# Editing a nanobody against a bacterial YdhG-like protein

Our target was a YdhG-like domain-containing protein from bacteria.

Target sequence: MLRNANSKSNDVLPGGVDEYIEKCPKDVQVRLTDIRIAIQAAAPGSTETVSYFQMPGYFYEGYDYNGMFAWFSFKKPHVRLHVRPPVLEDNKEDLGGYASTKAIVSFPVDRAIPKILVKKLVKASIKAMKQKNESA

Starting nanobody, numbered sequentially along the chain: EVQLVESGGGLVQAGGSLRLFCAASGFTLSNLAVAWLRQAPGKRREWVALIDDDGDTKYADSVKDRFTISRDNAKNTVSLQMNSLKPEDTAIYFCARRDDSFDVLWGQGTQVTVSS

Backbone model:
Amino acid sequence: MLRNANSKSNDVLPGGVDEYIEKCPKDVQVRLTDIRIAIQAAAPGSTETVSYFQMPGYFYEGYDYNGMFAWFSFKKPHVRLHVRPPVLEDNKEDLGGYASTKAIVSFPVDRAIPKILVKKLVKASIKAMKQKNESA
Amino acid sequence: EVQLVESGGGLVQAGGSLRLFCAASGFTLSNLAVAWLRQAPGKRREWVALIDDDGDTKYADSVKDRFTISRDNAKNTVSLQMNSLKPEDTAIYFCARRDDSFDVLWGQGTQVTVSS
């Protein structure tokens, strides 16, 4: 739950990422929190938001919407990391047996999150975001 | 070709209603999260409403209780019913979806102008 229930002011709360996680089952919350922490560690100074699609997303200011480089989500029975193409294709060997699409890699809820892999993919996604925005 | 097309915009008096439509071609909208955003002149795009892949809806505080987002899978559309319109609702309205390819597909937008 966001702190909104305990707030006495009309403050704008930080994004709804806490609420997104808290509405998930307890075992899922652990996995999403691990992904969240790994993204934040890989992307210092980034902004966390749900404002575009009410799904946890990460961007750097100064690129507007085009500065998005990662999202995470829950879709039973997986937690998912979303990164920019071609990051997943370029790192296919590192994905092992994890199911993936062009932009989404899925992690079973019943296993620990591979945090080192998540950080690697997020850092690569930041590079892809910057390259796309600079090639225009 | 894969695209989203907004329609239903126009000029309306304050207190009036409009219904916007977002139609998909080249792909199916069912099971995709779809958002409406709007952009007033000189301002950045702001989120208005969302219908997620499970059908749950969420609204910005500024439009809650006045706007309703809904999905029609048979017509492959998402719509935004806008009631009790105010001059501050004047903007270009965009629908958007995010797919498995990470990038967001935007429509070209439809103008809504609310006169006092």
């Amino acid at each position: 739950m966001l702190r909104n229930a305990n707030s006495k002011s009309n403050d704008v709360l930080p994004g709804g990422v806490d609420e997104y996680i808290e509405k998930c089952p307890k075992d899922v919350q652990v996995r999403l929190t691990d992904i969240r922490i790994a993204i934040q560690a890989a992307a210092p100074g980034s902004t966390e938001t749900v404002s575009y699609f009410q799904m946890p997303g990460y961007f750097y200011e100064g690129y507007d919407y085009n500065g998005m480089f990662a999202w995470f989500s829950f879709k039973k029975p997986h937690v998912r990391l979303h990164v920019r193409p071609p990051v997943l294709e370029d790192n296919k060997e590192d994905l092992g047996g994890y199911a993936s699409t062009k932009a989404i890699v899925s992690f079973p809820v019943d296993r620990a999150i591979p945090k080192i892999l998540v950080k690697k993919l997020v850092k690569a996604s930041i590079k892809a975001m910057k390259q796309k925005n600079e090639s225009a | 070709e894969v695209q989203l097309v907004e329609s239903g915009g126009g000029l309306v008096q304050a207190g009036g209603s409009l219904r916007l439509f977002c139609a998909a071609s080249g792909f199916t909208l069912s099971n995709l999260a779809v958002a409406w955003l709007r952009q007033a002149p000189g301002k950045r795009r702001e989120w208005v409403a969302l219908i997620d892949d499970d059908g749950d809806t969420k609204y910005a505080d500024s439009v809650k209780d006045r706007f309703t987002i809904s999905r029609d899978n048979a017509k492959n559309t998402v719509s935004l019913q806008m009631n009790s319109l105010k001059p501050e609702d004047t903007a270009i309205y965009f629908c958007a979806r995010r797919d498995d390819s990470f990038d967001v597909l935007w429509g070209q937008g439809t103008q809504v102008t609310v006169s006092s």

Everything I say about structures and binding comes from computational predictions, not measurements.

## 1. V104W

Honestly, the V104W mutant looked like a step backward in the predictions. In the starting design, our first baseline, V104 in the binder's CDR3 loop rested against target F53 and Y65. With tryptophan there, the binder could not be placed reliably. My inference is that the large indole was a poor fit beside those aromatic rings, and valine stayed.

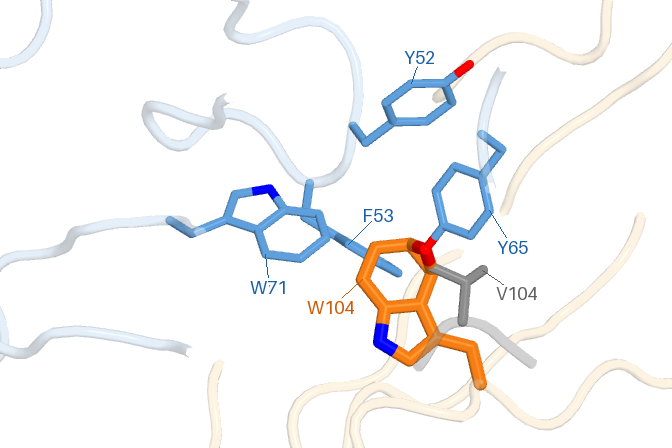
V104W, with the old side chain in gray, the new one in orange, and target Y52, F53, Y65 and W71 in blue. These views use one predicted model apiece and draw its polar contacts as dashes; only those that persist from model to model count as bonds in the text.

## 2. D53Y

When D53Y was applied, binding was predicted to persist about unchanged. The binder's D53, in CDR2, had no lasting contact with the target, and tyrosine only grazed target K75 and R80. So glancing a contact apparently added little, and the edit was left behind.

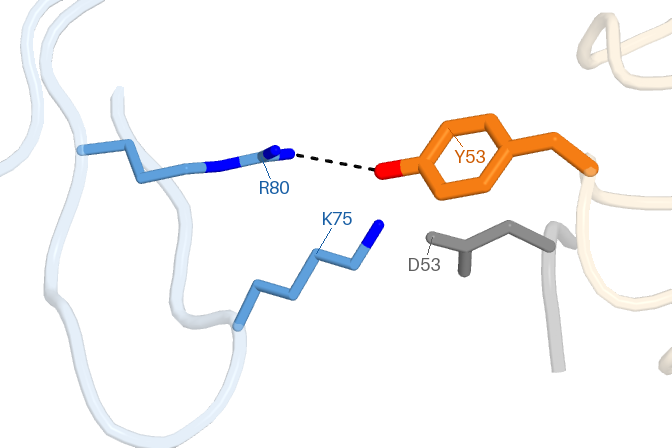
D53Y beside target K75 and R80.

## 3. L32A and T57I

The variant with L32A and T57I was predicted to gain affinity for the target. Neither binder position, 32 in CDR1 or 57 in CDR2, engaged the target consistently before or after, so the contacts offered no explanation. The loops may have changed shape or flexibility, but I could not credit either edit alone. Both entered the baseline.

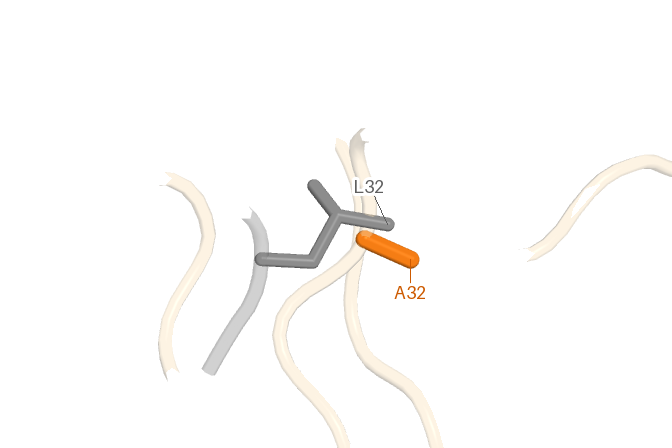
L32A, with no target residue near enough to draw.

## 4. A35E

So, the A35E variant versus the baseline: the variant was modelled to bind tighter. Alanine at this CDR1 position already touched target F53. Glutamate kept that packing and added a hydrogen bond to the F53 backbone, a natural partner since a carboxylate can accept a bond from a main-chain NH.

Elsewhere, binder A33 came against target F53 and binder F102 gained a backbone hydrogen bond to target Y65, while binder L37 lost touch with target Y52. The new hydrogen bonds plausibly outweighed that loss, and A35E was carried forward.

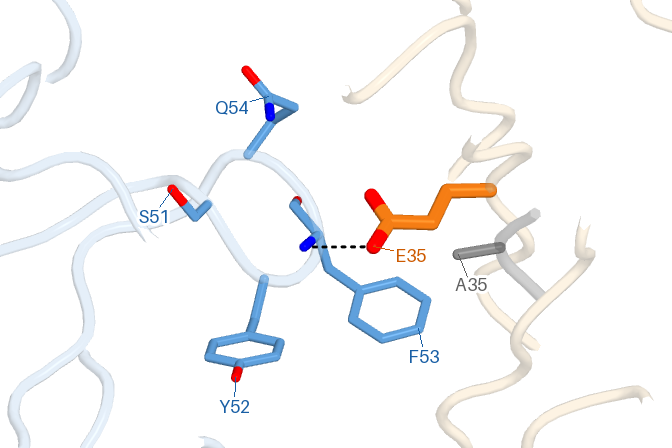
A35E with target S51, Y52, F53 and Q54.

## 5. A33N and S101L

Adding A33N and S101L to the binder made predicted binding far weaker. In the baseline, A33 in CDR1 lay against target F53, and S101 in CDR3 just brushed target K102. The mutant gave no trustworthy bound arrangement. A polar amide may have suited the phenyl ring poorly, or leucine may have crowded CDR3, but the two effects could not be separated. Neither edit was kept.

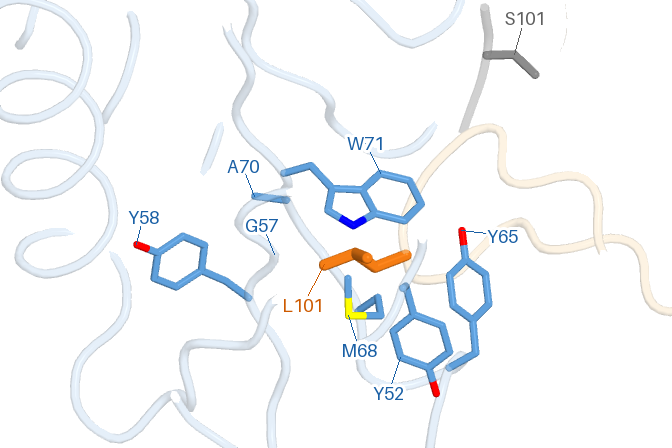
S101L laid onto the baseline's pose, with target residues including Y52, Y65, M68 and W71.

## 6. F102M

Honestly, the F102M mutant looked like an improvement in computed binding. Phenylalanine at this CDR3 position had spread across target M68, F69, W71, H82, V83, R84 and P85. Methionine settled on a smaller patch, target W71, H82 and A103, and preserved the backbone hydrogen bond to target Y65. Binder R98 also lost its contact with target W71.

Notice that the design improved while this residue touched less of the target. Perhaps a flexible thioether chain fitted the surface with less strain than a rigid ring. F102M joined the baseline.

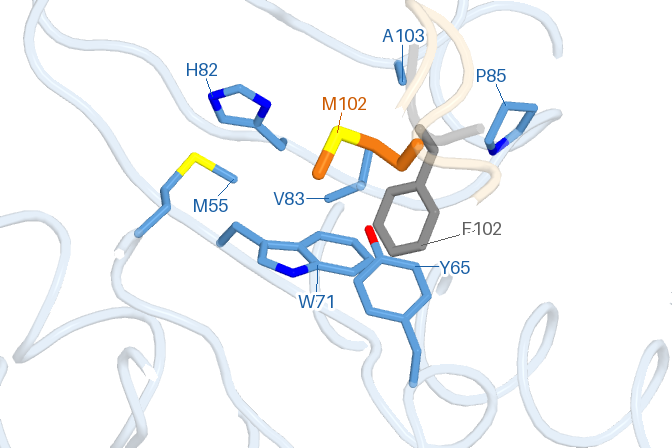
F102M among target residues including Y65, W71, H82 and A103.

## 7. V104T and L105Y

When V104T and L105Y were applied, the hold on the target was predicted to weaken sharply. Of these CDR3 neighbours, V104 had leaned on target F53 and Y65, while L105 had no regular partner on the target. Afterwards, no dependable binding mode emerged.

Threonine has roughly valine's shape but replaces a methyl with a hydroxyl, which may have been costly to bury against aromatic rings. The new tyrosine could equally have disturbed the loop. Both edits were dropped.

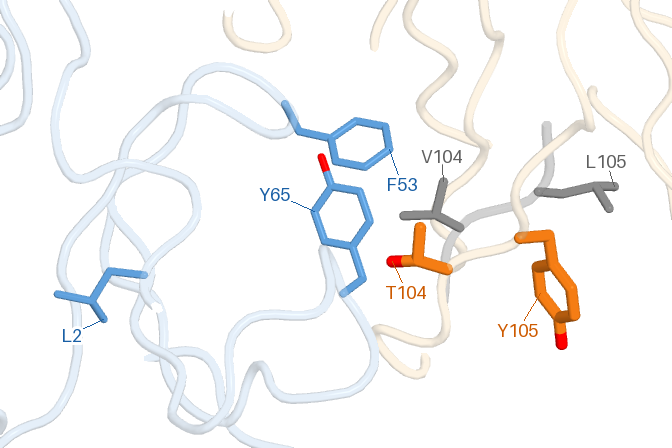
V104T and L105Y with target L2, F53 and Y65.

## 8. A32V

The A32V variant was expected to lose affinity for the target. Neither alanine nor valine at this CDR1 position stayed in touch with the target, so the contacts did not account for it. Together with the earlier mutant that removed leucine here, it suggested that the loop preferred a small residue. Alanine remained.

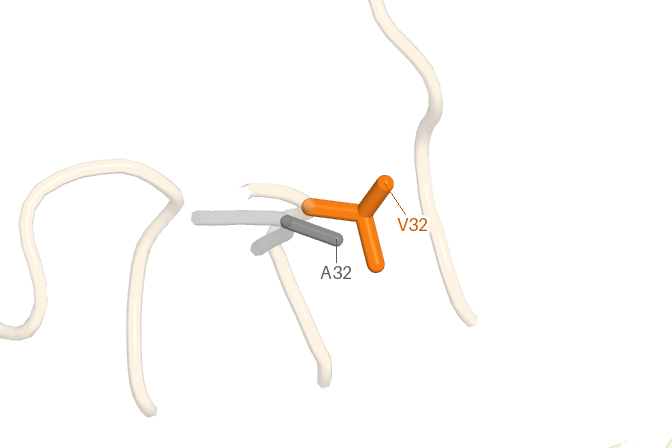
A32V, with no target residue within drawing distance.

## 9. D53L and V104A

So, D53L with V104A versus the baseline: the variant was predicted to bind tighter. In CDR2, where aspartate had made no sustained contact, leucine lightly touched target H82 and I104. In CDR3, alanine still reached target F53 and Y65, as valine had.

Around them, binder A96 picked up packing on target F53, binder D100 formed a salt bridge with target K102, and binder W106 met target N6. In exchange, binder A33 left target F53, and binder D54 lost its salt bridge to target K75. The smaller alanine may have let CDR3 seat differently, though removing the charge at binder position 53 could also have helped. Both edits went into the baseline.

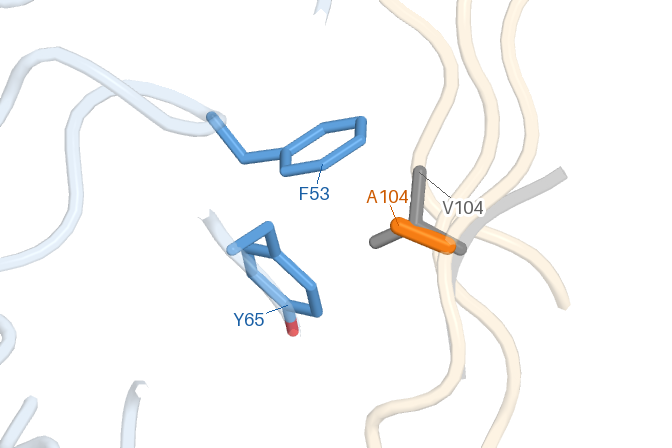
V104A beside target F53 and Y65.

## 10. D54G and M102L

Adding D54G and M102L made modelled binding much weaker. The binder's D54, in CDR2, had lain against target K75 and formed a salt bridge with target R80. Its M102, in CDR3, had covered target W71, H82 and A103, with a backbone hydrogen bond to Y65.

The mutant's placement was too uncertain to read new contacts. Glycine removed a carboxylate and probably loosened the loop, while branched leucine may have fitted less easily than methionine. Either could have done the damage, and the baseline stood.

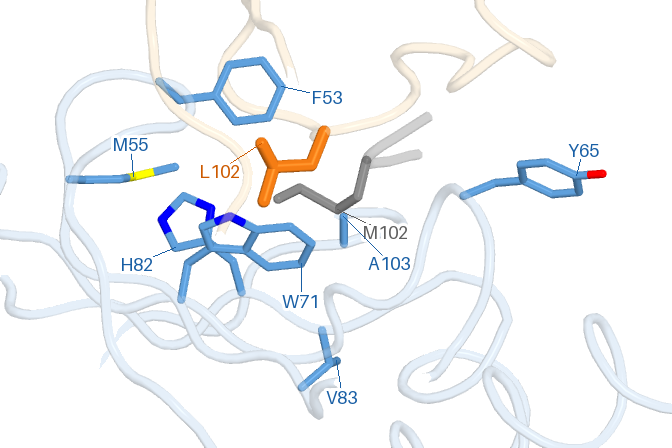
M102L among target residues including Y65, W71, H82 and A103.

## 11. D54Y

Honestly, the D54Y mutant looked like a big step backward in predicted affinity. Tyrosine still rested on target K75, but the salt bridge to target R80 disappeared and the binder shifted on the target. The salt bridges from binder D56 to target K75 and from binder D100 to target K102 went too, as did the contact between binder R44 and target L13.

Because this edit came alone, it offered cleaner evidence about CDR2. I inferred that a small acid facing this basic patch helped orient the whole nanobody. We kept the aspartate.

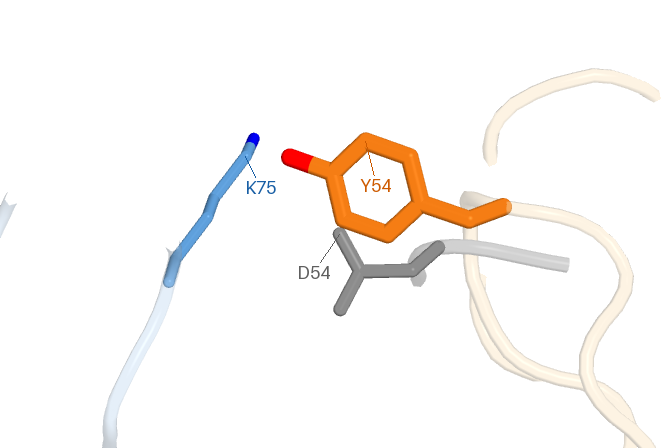
D54Y beside target K75, with the old binder laid onto the new pose.

## 12. L50F and S101Y

When L50F and S101Y were applied, computed binding fell steeply. L50 in CDR2 had nestled against target F53 and Q54, and S101 in CDR3 had skimmed target P85 and K102. With both aromatic rings installed, there was no convincing model of the complex. Crowding at either site was a reasonable guess, and neither edit was retained.

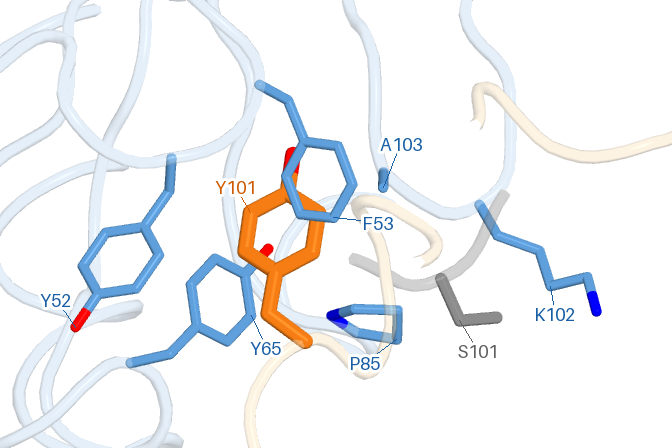
S101Y laid onto the baseline's pose, with target residues including Y65, P85 and K102.

## 13. D103I

The D103I variant was predicted to lose a great deal of affinity. This CDR3 aspartate had formed salt bridges with target R84 and K132, and with isoleucine the binder found no well-defined position. A hydrocarbon side chain cannot balance those positive charges, so the lost pairing was the likely cause. Aspartate stayed in the baseline.

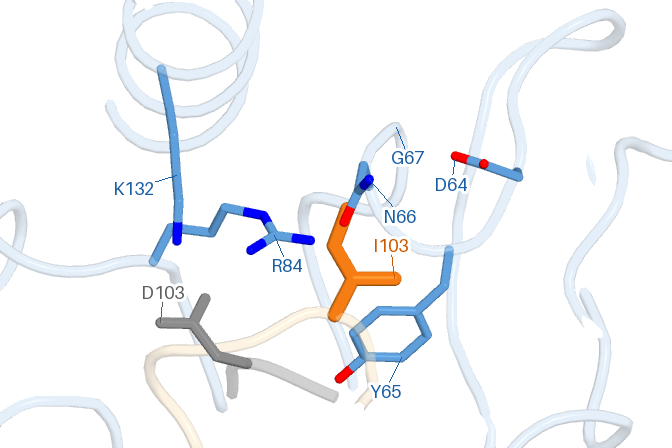
D103I laid onto the baseline's pose, with target residues including Y65, R84 and K132.

## 14. R98K

So, R98K versus the baseline: the variant was modelled to bind more weakly. Arginine at this CDR3 position had packed against target F53 and M55. Lysine kept target F53 but traded M55 for Y65, and binder D100 lost its salt bridge to target K102. Since the positive charge was preserved, arginine's reach and flat guanidinium group were probably what mattered. The edit was set aside.

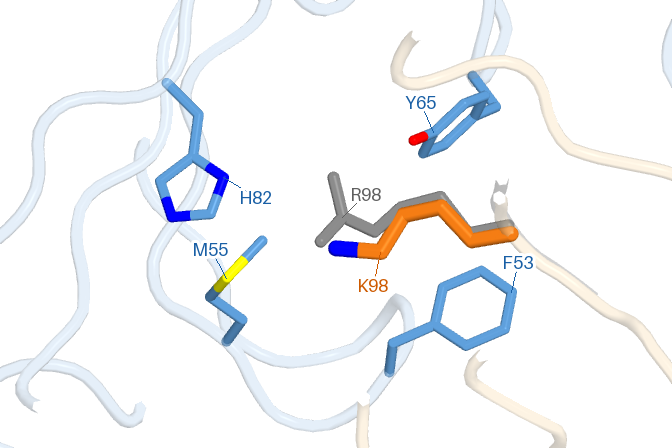
R98K with target F53, M55, Y65 and H82.

## 15. R98Y and A104M

Adding R98Y and A104M to CDR3 made predicted binding weaker. Tyrosine retained arginine's contacts with target F53 and M55, added W71 and H82, and hydrogen-bonded to H82. Methionine extended beyond alanine's partners, target F53 and Y65, to Y52, M68 and W71.

Their neighbours changed too. Binder M102 lost its backbone hydrogen bond to target Y65 and its packing on target A103. Binder D100 gave up its salt bridge to target K102, instead lying against that lysine and hydrogen-bonding to its backbone and to target T101. I suspect the added bulk pushed the loop out of a better arrangement. Neither edit was carried forward.

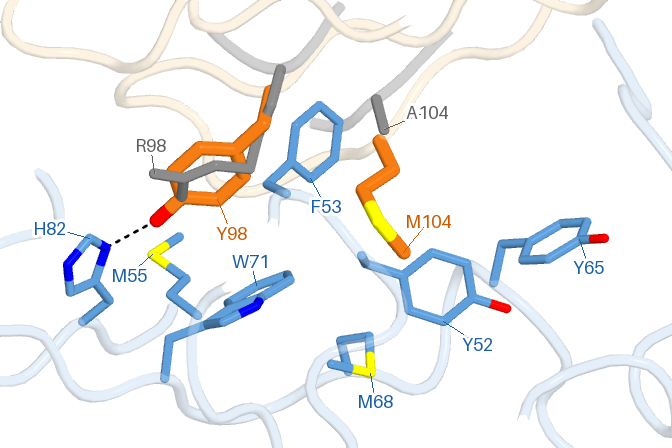
R98Y and A104M among target residues including F53, M55, Y65, W71 and H82.

## 16. E35A and D100E

Honestly, the mutant with E35A and D100E looked like a step backward in modelled binding. Alanine in CDR1 still touched target F53 but could not hydrogen-bond to its backbone. Glutamate in CDR3 kept the salt bridge to target K102 and also packed against it.

Binder L37 regained target Y52, and binder A104 made a backbone hydrogen bond to target N66. Meanwhile, target Y65 lost its hydrogen bond with the backbone of binder M102 and its contact with binder W106. Much of this reversed what A35E had done, which pointed toward E35A without clearing D100E. The baseline was unchanged.

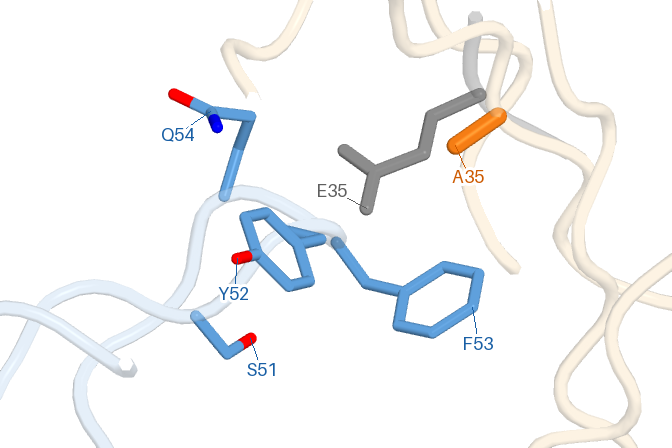
E35A with target S51, Y52, F53 and Q54.

## The design we ended with

The best design overall was mutant 9, carrying L32A, A35E, D53L, T57I, F102M and V104A. It was predicted to bind far better than the starting nanobody, and its interface was modelled with confidence.

Final sequence: EVQLVESGGGLVQAGGSLRLFCAASGFTLSNAAVEWLRQAPGKRREWVALIDLDGDIKYADSVKDRFTISRDNAKNTVSLQMNSLKPEDTAIYFCARRDDSMDALWGQGTQVTVSS

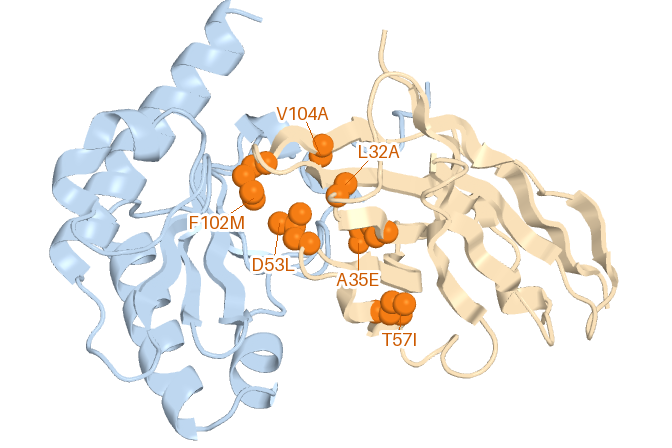
The whole final complex, with the target in pale blue, the binder in pale orange, and side chains that differ from the start as orange spheres.

## What this target wants from a binder

The predictions favored a close fit around target F53, supplied by binder E35, L50, A96, R98 and A104. Glutamate, with its bond to the target backbone, beat alanine at binder position 35, and arginine beat lysine at 98. Against target W71, H82 and A103, flexible methionine at binder position 102 was preferred to phenylalanine. Small residues appeared to suit binder positions 32 and 104, although alanine arrived at each alongside another edit. Framework residues helped line the interface, including binder W47 against target Q54 and binder W106 against target N6, Y52 and Y65.

The predictions also favored acids opposite the target's basic residues: binder D54 with target R80, binder D56 with target K75, binder D100 with target K102, and binder D103 with target R84 and K132.

What they most clearly disfavored was replacing binder D54 or D103 with an uncharged residue. Extra bulk was another risk, since every mutant that put a new aromatic ring at binder position 50, 98, 101, 104 or 105 fared worse, though most carried a second edit. In these models, fit and charge pairing counted for more than touching as much of the target as possible.